Scientist: The target is the cellobiose-specific IIA component of a PTS system from Eubacteriales: MEMNEMVIFGIISNAGNARGFAYEAIEAAEKSEFEKADALLKEGHEAIGEAHKFQTEMIHAEAQGNHIEFNIILVHAQDHLMTAMSELNMAEKFIKLYRKMEEKCGGSK

The starting binder is a nanobody, numbered sequentially rather than by an antibody scheme: QVQLVESGGGLVQPGGSLRLSCAASGFISSFARIGWYRQAPGKQRELVARFTSRSTTEYADSVKGRFTISGDNAKNTVYLQMNSLKPEDTAVYYCNASRYDPDYPPIRLEYWGQGTQVTVSS

The two are predicted to dock like this:
Amino acid sequence: MEMNEMVIFGIISNAGNARGFAYEAIEAAEKSEFEKADALLKEGHEAIGEAHKFQTEMIHAEAQGNHIEFNIILVHAQDHLMTAMSELNMAEKFIKLYRKMEEKCGGSK
Amino acid sequence: QVQLVESGGGLVQPGGSLRLSCAASGFISSFARIGWYRQAPGKQRELVARFTSRSTTEYADSVKGRFTISGDNAKNTVYLQMNSLKPEDTAVYYCNASRYDPDYPPIRLEYWGQGTQVTVSS
């Protein structure tokens, strides 16, 4: 199995998708489209789940004695994953803020 | 670089079936969205069916119950099973995939195939 390339690409691409969904969710909340924002957050978390599956495959291969070569690109992929998780958490906070503003400002759309 | 190649189009009688295939040059599990659009002569391109990230599929109302999208990760291929075809389904069918640029996350990267003709007539 060509583990390093598959894992790195899988992590980076899915972390990027999670971040993209997070930004879309914030934009939806800005427009008071809260059901859409919630659905986009869910897609973001699902993309994180995909990235973790590639990470789990790496851990499994190492446990079976298939040495995974550590390199800068793999570390960079972890940075993408951590950033995506952080931005999804912040997107949840922004959506809560917009929802609270909608409640207090009476739907001035 | 992503390449999407459709196949399976053709001429079929009303009520018939066709199965379209979209072979991707990359991992289909890397896309945020992948699916099918169609364009009839003189009309705008419209969504037919697509996967969102993992578990959700979206169908145009006009094809619900007749068309089914499916995927094979091992073959990097997405399929559109089209049953109970009608003359109104005549169009060029395009495979479409997108993901977010991991370096510039608000930017979407979108890819289109060349299309495959589906014609439904007596």
């Amino acid at each position: 199995m060509e583990m390093n390339e598959m894992v790195i690409f899988g992590i980076i691409s899915n972390a990027g998708n999670a971040r993209g969904f997070a930004y879309e969710a914030i934009e939806a909340a800005e427009k008071s489209e809260f059901e859409k924002a919630d659905a986009l957050l869910k897609e973001g978390h699902e993309a994180i789940g995909e990235a973790h599956k590639f990470q789990t495959e790496m851990i499994h291969a190492e446990a079976q004695g298939n040495h995974i070569e550590f390199n800068i690109i793999l570390v960079h992929a972890q940075d993408h994953l951590m950033t995506a998780m952080s931005e999804l958490n912040m997107a949840e906070k922004f959506i809560k803020l917009y929802r609270k503003m909608e409640e207090k400002c009476g739907g001035s759309k | 670089q992503v390449q999407l190649v459709e196949s399976g189009g053709g001429l079929v009688q009303p009520g018939g079936s066709l199965r379209l295939s979209c072979a991707a040059s990359g991992f289909i599990s890397s896309f945020a969205r992948i699916g099918w659009y169609r364009q009839a002569p003189g009309k705008q391109r419209e969504l037919v069916a697509r996967f969102t990230s993992r578990s959700t599929t979206e169908y145009a109302d006009s094809v619900k119950g007749r068309f089914t999208i499916s995927g094979d990760n091992a073959k990097n291929t997405v399929y559109l099973q089209m049953n109970s075809l009608k003359p109104e389904d005549t169009a060029v069918y395009y495979c479409n995939a997108s993901r977010y640029d991991p370096d510039y996350p608000p930017i979407r990267l979108e890819y289109w195939g060349q299309g495959t003709q589906v014609t439904v007539s007596s």

Where do they meet?

Colleague: On a mostly helical face of the target. The binder's CDR1 lies against target Met6, Phe9, Asn17, Phe21 and Glu43, CDR2 against the acidic Glu43, Glu46 and Glu50, and CDR3 against a stretch from Ile12 to Glu24. Every structure and binding verdict here comes from computation, with no experimental measurement behind it.

Scientist: Each candidate is built on the baseline, the best design so far. Where does Thr56→Arg stand against it?

Colleague: Level, by prediction. Thr56 in CDR2 has no steady contact. Arginine forms a salt bridge with target Glu46 but also approaches target Lys42, so attraction and repulsion may cancel. The baseline stays.

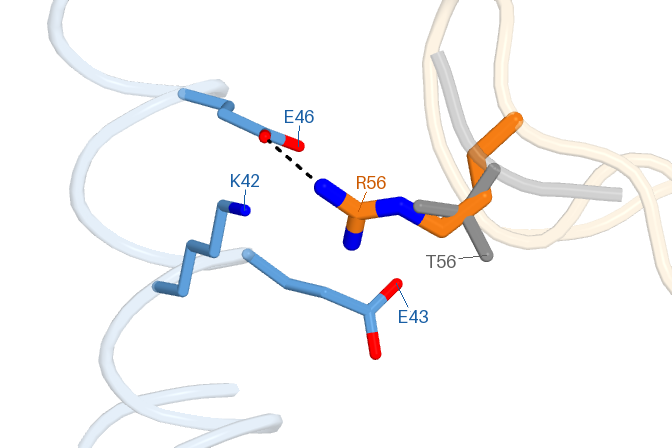
Thr56→Arg near target Lys42, Glu43 and Glu46, with the old side chain gray, the new one orange and target residues blue. Here and below, any dashes link polar atoms that lie close in one sampled model; some don't hold up in repeat predictions, and the text doesn't count them.

Scientist: Is predicted binding impaired by Ser53→His with Ser55→His?

Colleague: No, it's predicted to be preserved. In CDR2, His53 trades serine's hydrogen bond to target Glu46 for one to Asn14, and packs against Ala47 and Glu50. His55 loses a faint touch on Glu46, and the binder's Arg54 stops packing against Glu50. This looks like an even exchange, and neither substitution is kept.

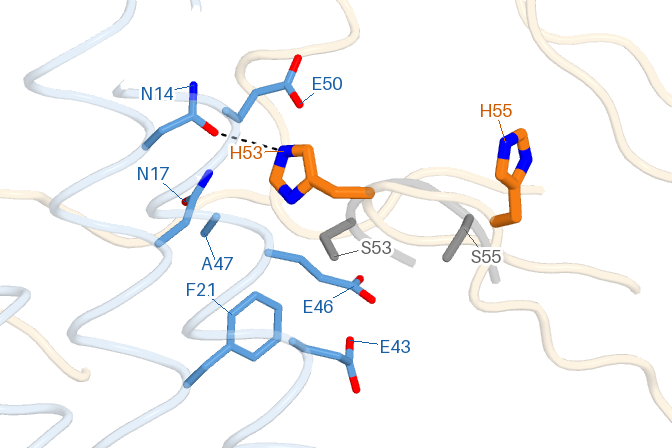
Ser53→His and Ser55→His with target Asn14, Glu46, Ala47 and Glu50.

Scientist: Which direction does computed affinity move with Thr52→Leu and Arg99→Ser?

Colleague: Predicted affinity stays put, as does the baseline. Leu52 only grazes target Glu43, where threonine packs, while the binder's Arg54 gains a backbone hydrogen bond to Glu46. In CDR3, Arg99 merely brushes target Phe9 and Asn17, so serine has little to lose.

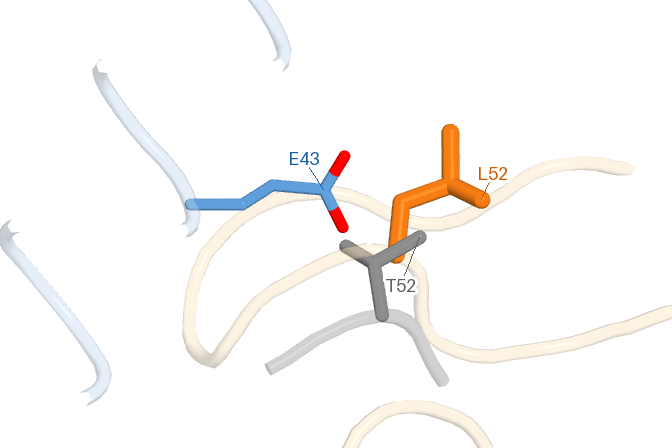
Thr52→Leu beside target Glu43.

Scientist: Is weaker binding predicted for Thr52→Asp with Arg99→Thr?

Colleague: Yes, far weaker binding is predicted, and the candidate has no reliable pose. Aspartate would put a negative charge where Thr52 meets target Glu43. Repulsion is plausible, but Thr99 could contribute too. Both are dropped.

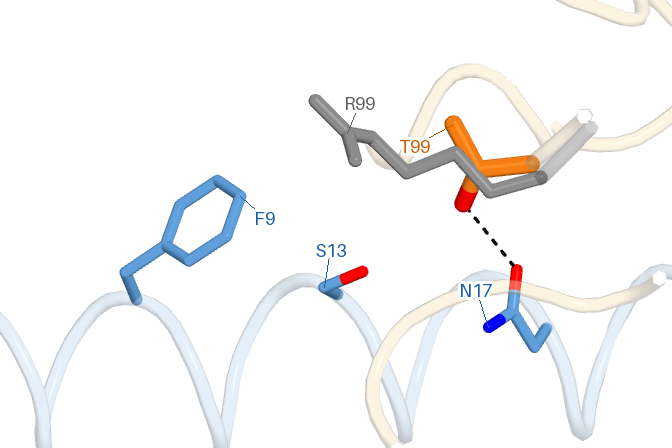
Arg99→Thr near target Phe9, Ser13 and Asn17.

Scientist: Comment on whether Ala32→Gln favours or disfavours modelled binding.

Colleague: It strongly disfavours predicted binding and is discarded. Ala32 in CDR1 rests against target Asn17 and Phe21. With glutamine the binder cannot be placed confidently, which suggests too little room for a long side chain.

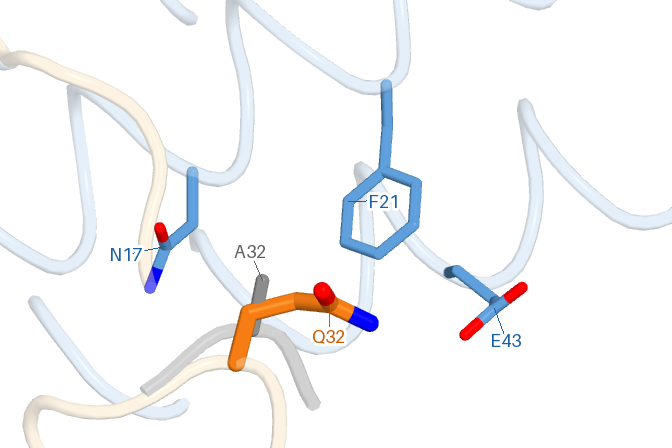
Ala32→Gln with target Asn17, Phe21 and Glu43.

Scientist: Where does Ala32→Ser with Tyr100→His stand?

Colleague: Level with the baseline in the predictions, so it isn't adopted. Serine is small and keeps alanine's contacts. In CDR3, histidine reproduces tyrosine's packing against target Asn17, Gly20, Phe21 and Glu24, its backbone hydrogen bond to Asn17 and its hydrogen bond to Glu24. One polar ring apparently substitutes for another, although the binder's Arg33 slips off Phe21.

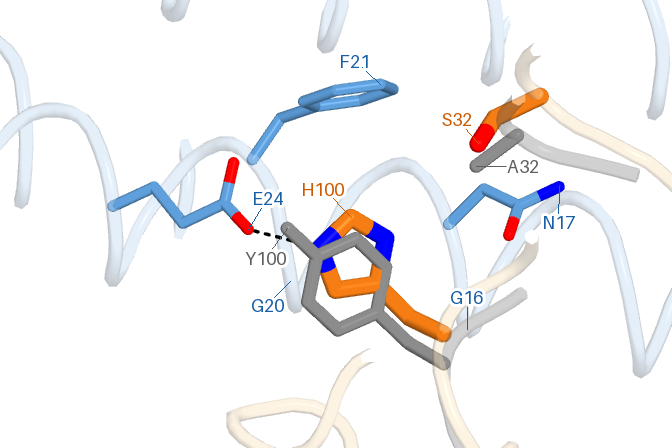
Tyr100→His and Ala32→Ser with target Asn17, Gly20, Phe21 and Glu24.

Scientist: Is modelled binding impaired by Tyr100→Leu with Pro105→Ser?

Colleague: Yes, it's predicted to be impaired, with no trustworthy pose. Leucine lacks a flat ring and a polar group for target Glu24, while serine replaces a rigid proline lying against target Arg19 and Tyr23. Either could be responsible, and neither is kept.

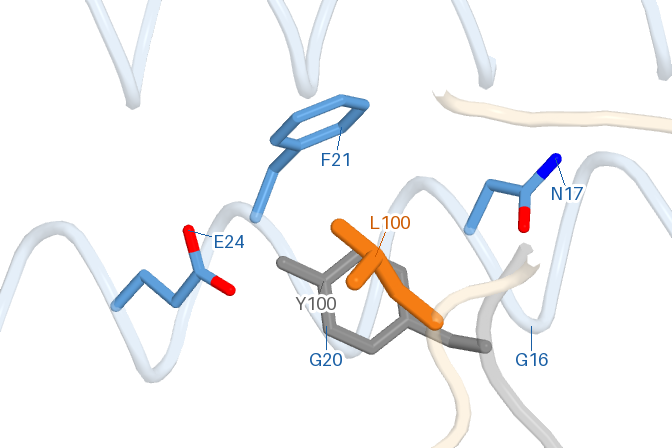
Tyr100→Leu with target Asn17, Gly20, Phe21 and Glu24.

Scientist: Which way does computed affinity move with Ser30→Tyr and Pro106→Asn?

Colleague: Upward, by prediction, and this becomes the baseline. Ser30 in CDR1 packs only against target Phe9. Tyrosine spreads across Phe9, Gly10, Ser13 and Phe54, hydrogen-bonds to the backbone of Met6 and retains the backbone bond to Asn17. The binder's Ser53 gains packing on Glu46, while its Phe27 leaves Phe9. Asn106 gives up proline's contact with target Tyr23, so the ring is the likelier benefit, though the pair doesn't isolate it.

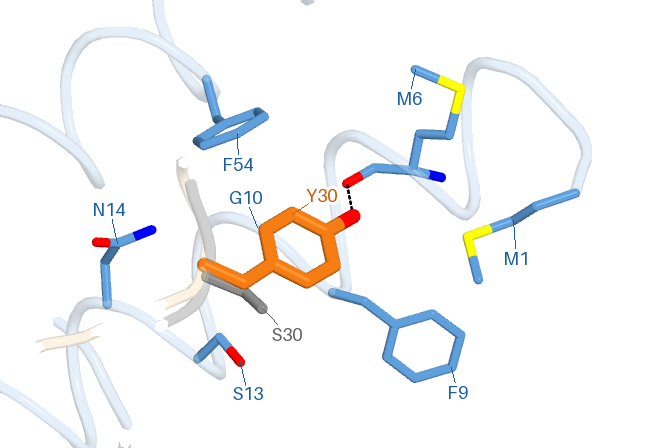
Ser30→Tyr among target Met6, Phe9, Gly10, Ser13 and Phe54.

Scientist: Would one expect Phe31→His with Arg108→Tyr to bind less well?

Colleague: Yes, much weaker binding is predicted, so the baseline holds. Tyr108 forfeits arginine's salt bridge with target Glu24. Position 31 hardly touches target Asn17 with either ring, yet the binder's Ser29 and Ser55 lose hydrogen bonds to Asn14 and Glu46. A new bond from binder Asp103 to target His80 apparently cannot compensate.

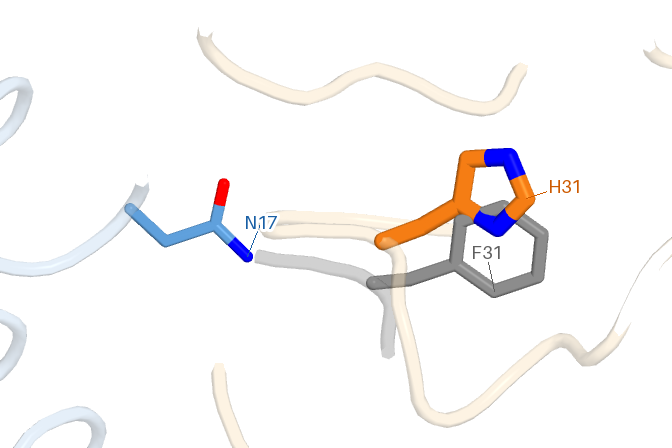
Phe31→His near target Asn17.

Scientist: Does Ser53→Asn with Arg108→Tyr favour or disfavour modelled binding?

Colleague: It does neither in the predictions and isn't retained. Asn53 keeps serine's packing on target Glu46, adds Phe21 and Ala47, and hydrogen-bonds to the backbone of Glu43. The Glu24 salt bridge disappears again, without a net penalty. That points to Phe31→His as the previous candidate's problem, unless Asn53 is masking a cost.

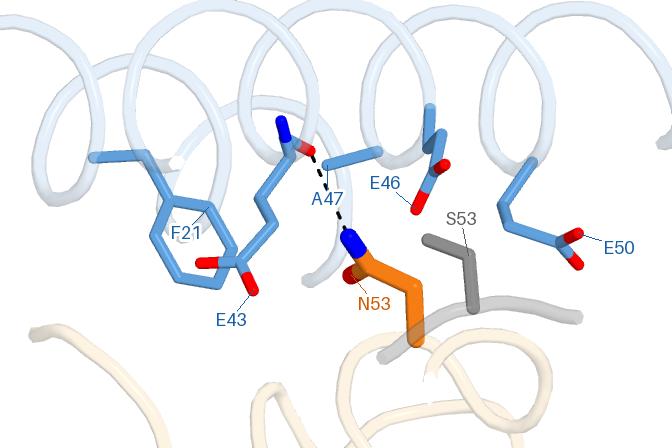
Ser53→Asn with target Phe21, Glu43, Glu46 and Ala47.

Scientist: Where does Tyr30→Gly with Arg99→Gln stand?

Colleague: Behind the baseline, as modelled, so it is set aside. Glycine keeps the backbone bond to target Asn17 but loses every contact the tyrosine side chain makes. Gln99 skims target Ser13 and Asn17 just as arginine does, making the missing ring the likelier cause.

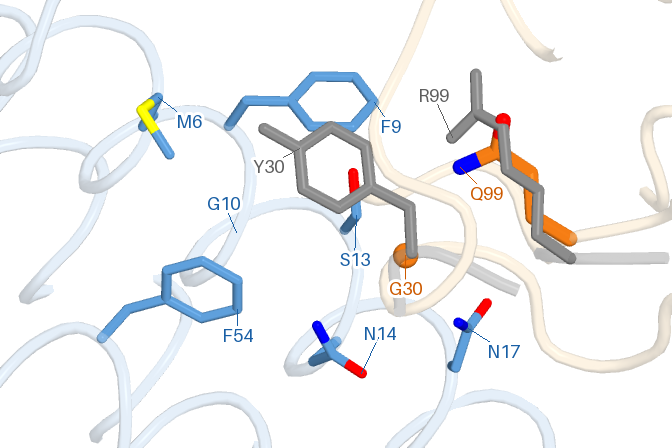
Tyr30→Gly and Arg99→Gln with target Phe9, Gly10, Ser13, Asn17 and Phe54.

Scientist: Is computed binding impaired by Tyr30→Phe alone?

Colleague: No, predicted binding is preserved. Phenylalanine covers the same target residues, Phe9, Gly10, Ser13 and Phe54, losing only the hydrogen bond to Met6. The ring therefore seems to matter more than the hydroxyl. Tyrosine stays in the baseline.

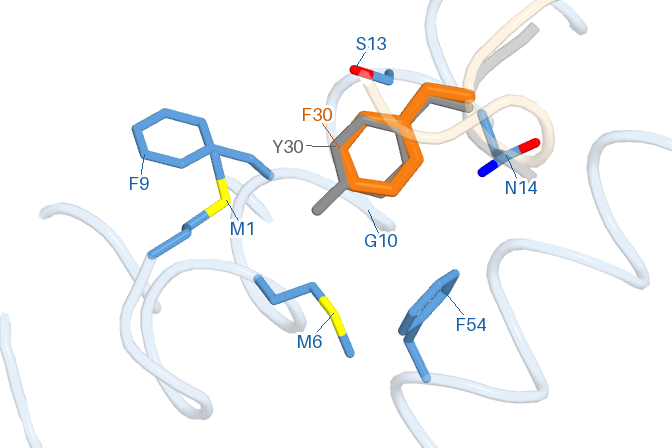
Tyr30→Phe among target Met6, Phe9, Gly10, Ser13 and Phe54.

Scientist: Which direction does modelled affinity take with Ser29→Arg?

Colleague: Predicted affinity moves upward, giving a new baseline. Ser29 in CDR1 offers just a backbone hydrogen bond to target Asn14. Arginine keeps it, forms salt bridges with Glu50 and Glu57, and packs against Phe54. A long, positive side chain appears well matched to acids beside an aromatic ring. Meanwhile, the binder's Arg54 moves away from target Glu50 and from the like-charged Lys53.

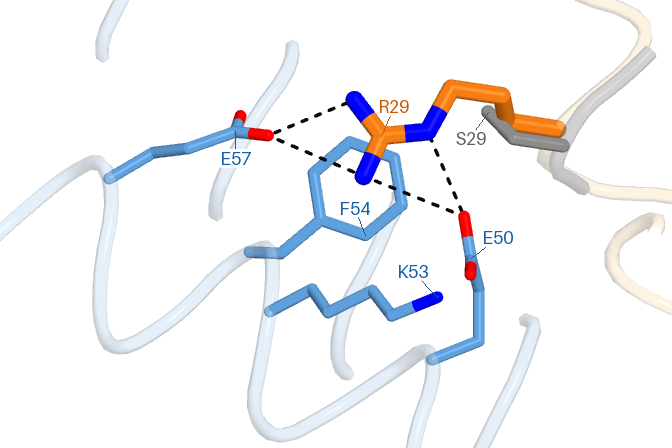
Ser29→Arg with target Glu50, Lys53, Phe54 and Glu57.

Scientist: Is weaker binding predicted for Arg54→Gly with Arg99→Gln?

Colleague: No, better binding is predicted, and both substitutions join the baseline. The contacts don't explain why. Arg54 has no steady partner by now, Gly54 just brushes target Glu50, and position 99 grazes target Asn17 either way. Shedding unpaired positive charge might help, but neither substitution can take the credit alone.

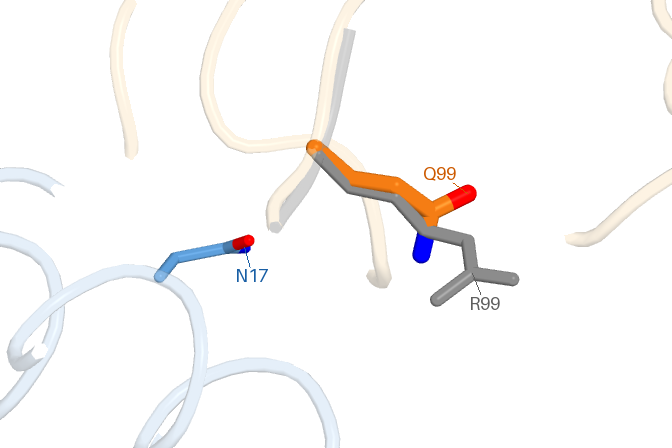
Arg99→Gln near target Asn17.

Scientist: Comment on whether Tyr30→Thr with Arg33→Asp favours or disfavours predicted binding.

Colleague: It heavily disfavours modelled binding and is dropped. Threonine still reaches target Phe9 and Ser13 but loses Gly10, Phe54 and the bond to Met6. Asp33 in CDR1 abandons arginine's packing on target Phe21 and its salt bridge with Glu43, which an acid would tend to repel. Both changes may contribute.

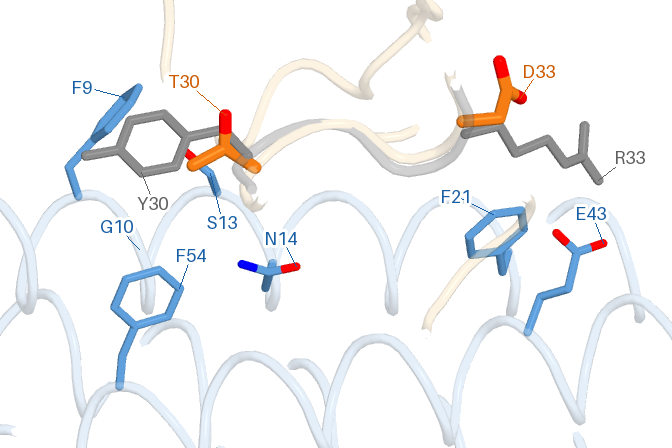
Tyr30→Thr and Arg33→Asp with target Phe9, Ser13, Phe21, Glu43 and Phe54.

Scientist: Where does Phe31→Gln with Tyr100→Arg stand?

Colleague: Far behind the baseline in the predictions, with no dependable pose, so it goes no further. Arginine could in principle pair with target Glu24, but may fit poorly where tyrosine lies over Gly20 and Phe21. Phe31, despite its minimal contact, is also replaced, so the cause remains uncertain.

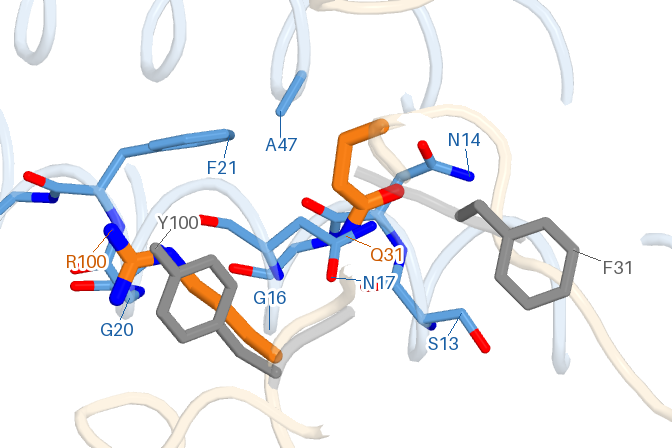
Tyr100→Arg and Phe31→Gln, laid onto the earlier design's pose, near target Asn17, Gly20 and Phe21.

Scientist: Is predicted binding impaired by Arg33→His with Thr52→His?

Colleague: No, it's expected to be preserved, and the baseline is unchanged. His33 still packs against target Phe21, with a hydrogen bond to Glu43 replacing the salt bridge. His52 keeps threonine's packing on Glu43 and moves its hydrogen bond from Glu46 to Glu43. Hydrogen-bond donors seem sufficient here without a full positive charge.

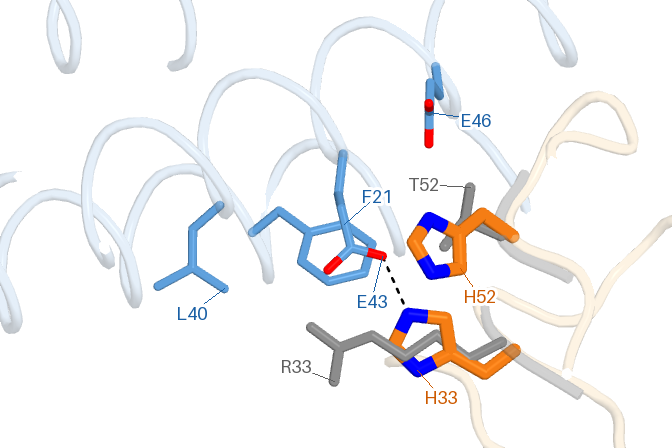
Arg33→His and Thr52→His with target Phe21, Glu43 and Glu46.

Scientist: Which way does computed affinity move with Phe31→Asn and Gln99→Lys?

Colleague: Downward, by prediction, so neither is kept. Both positions only skim target Asn17 before and after, and the binder's Phe27 even gains packing on target Phe54, so contacts don't account for the drop. Every candidate replacing Phe31 fares worse, hinting that it supports the shape of CDR1, although it is never changed alone.

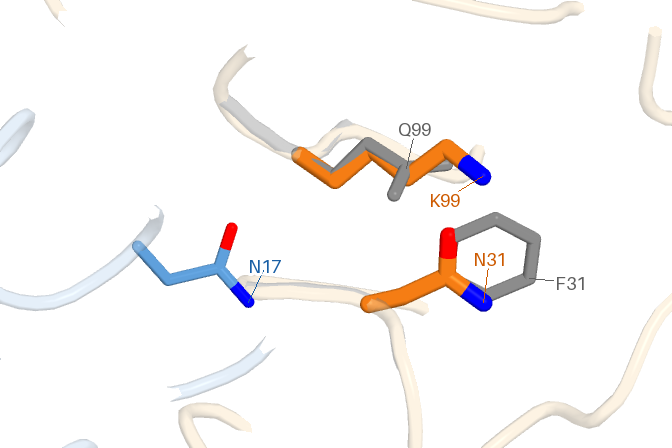
Gln99→Lys and Phe31→Asn near target Asn17.

Scientist: Which design comes out best overall?

Colleague: The one carrying Ser29→Arg, Ser30→Tyr, Arg54→Gly, Arg99→Gln and Pro106→Asn. It is predicted to bind far better than the start, with a confidently modelled interface. Its sequence is: QVQLVESGGGLVQPGGSLRLSCAASGFIRYFARIGWYRQAPGKQRELVARFTSGSTTEYADSVKGRFTISGDNAKNTVYLQMNSLKPEDTAVYYCNASQYDPDYPNIRLEYWGQGTQVTVSS

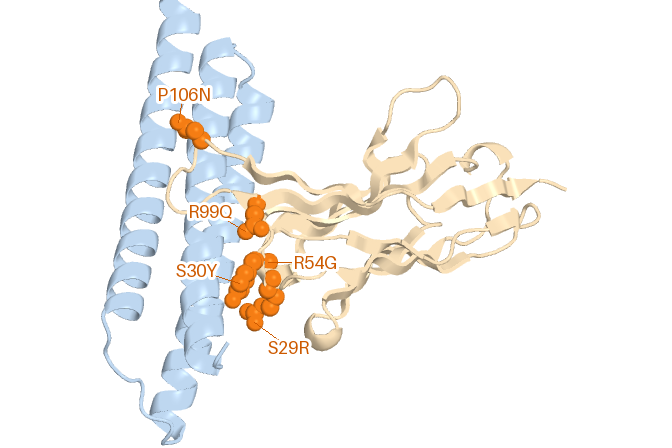
The whole final complex, with the target pale blue, the binder pale orange and side chains that differ from the start as orange spheres.

Scientist: So what does this target want from a binder?

Colleague: The predictions favour an interface built around CDR1. They prefer arginine at binder position 29, reaching target Glu50 and Glu57, and an aromatic ring at 30, covering target Phe9, Gly10, Ser13 and Phe54. Position 32 suits a small residue, alanine or serine, and 33 suits arginine or histidine, bridging target Phe21 and Glu43. In CDR3, they favour a polar ring at 100, tyrosine or histidine, lying over target Gly20 and Phe21 and bonding to Glu24. Pro102 and Pro105 add contacts around target Ile12, Arg19 and Tyr23, though their individual worth is unresolved.

CDR2 accepts several uncharged side chains, and an extra salt bridge there brings no automatic predicted gain. The predictions argue against a long side chain at 32. With less certainty, because those substitutions come in pairs, they also argue against acids at 33 or 52 facing target Glu43, losing the ring at 30 or 100, and replacing Phe31.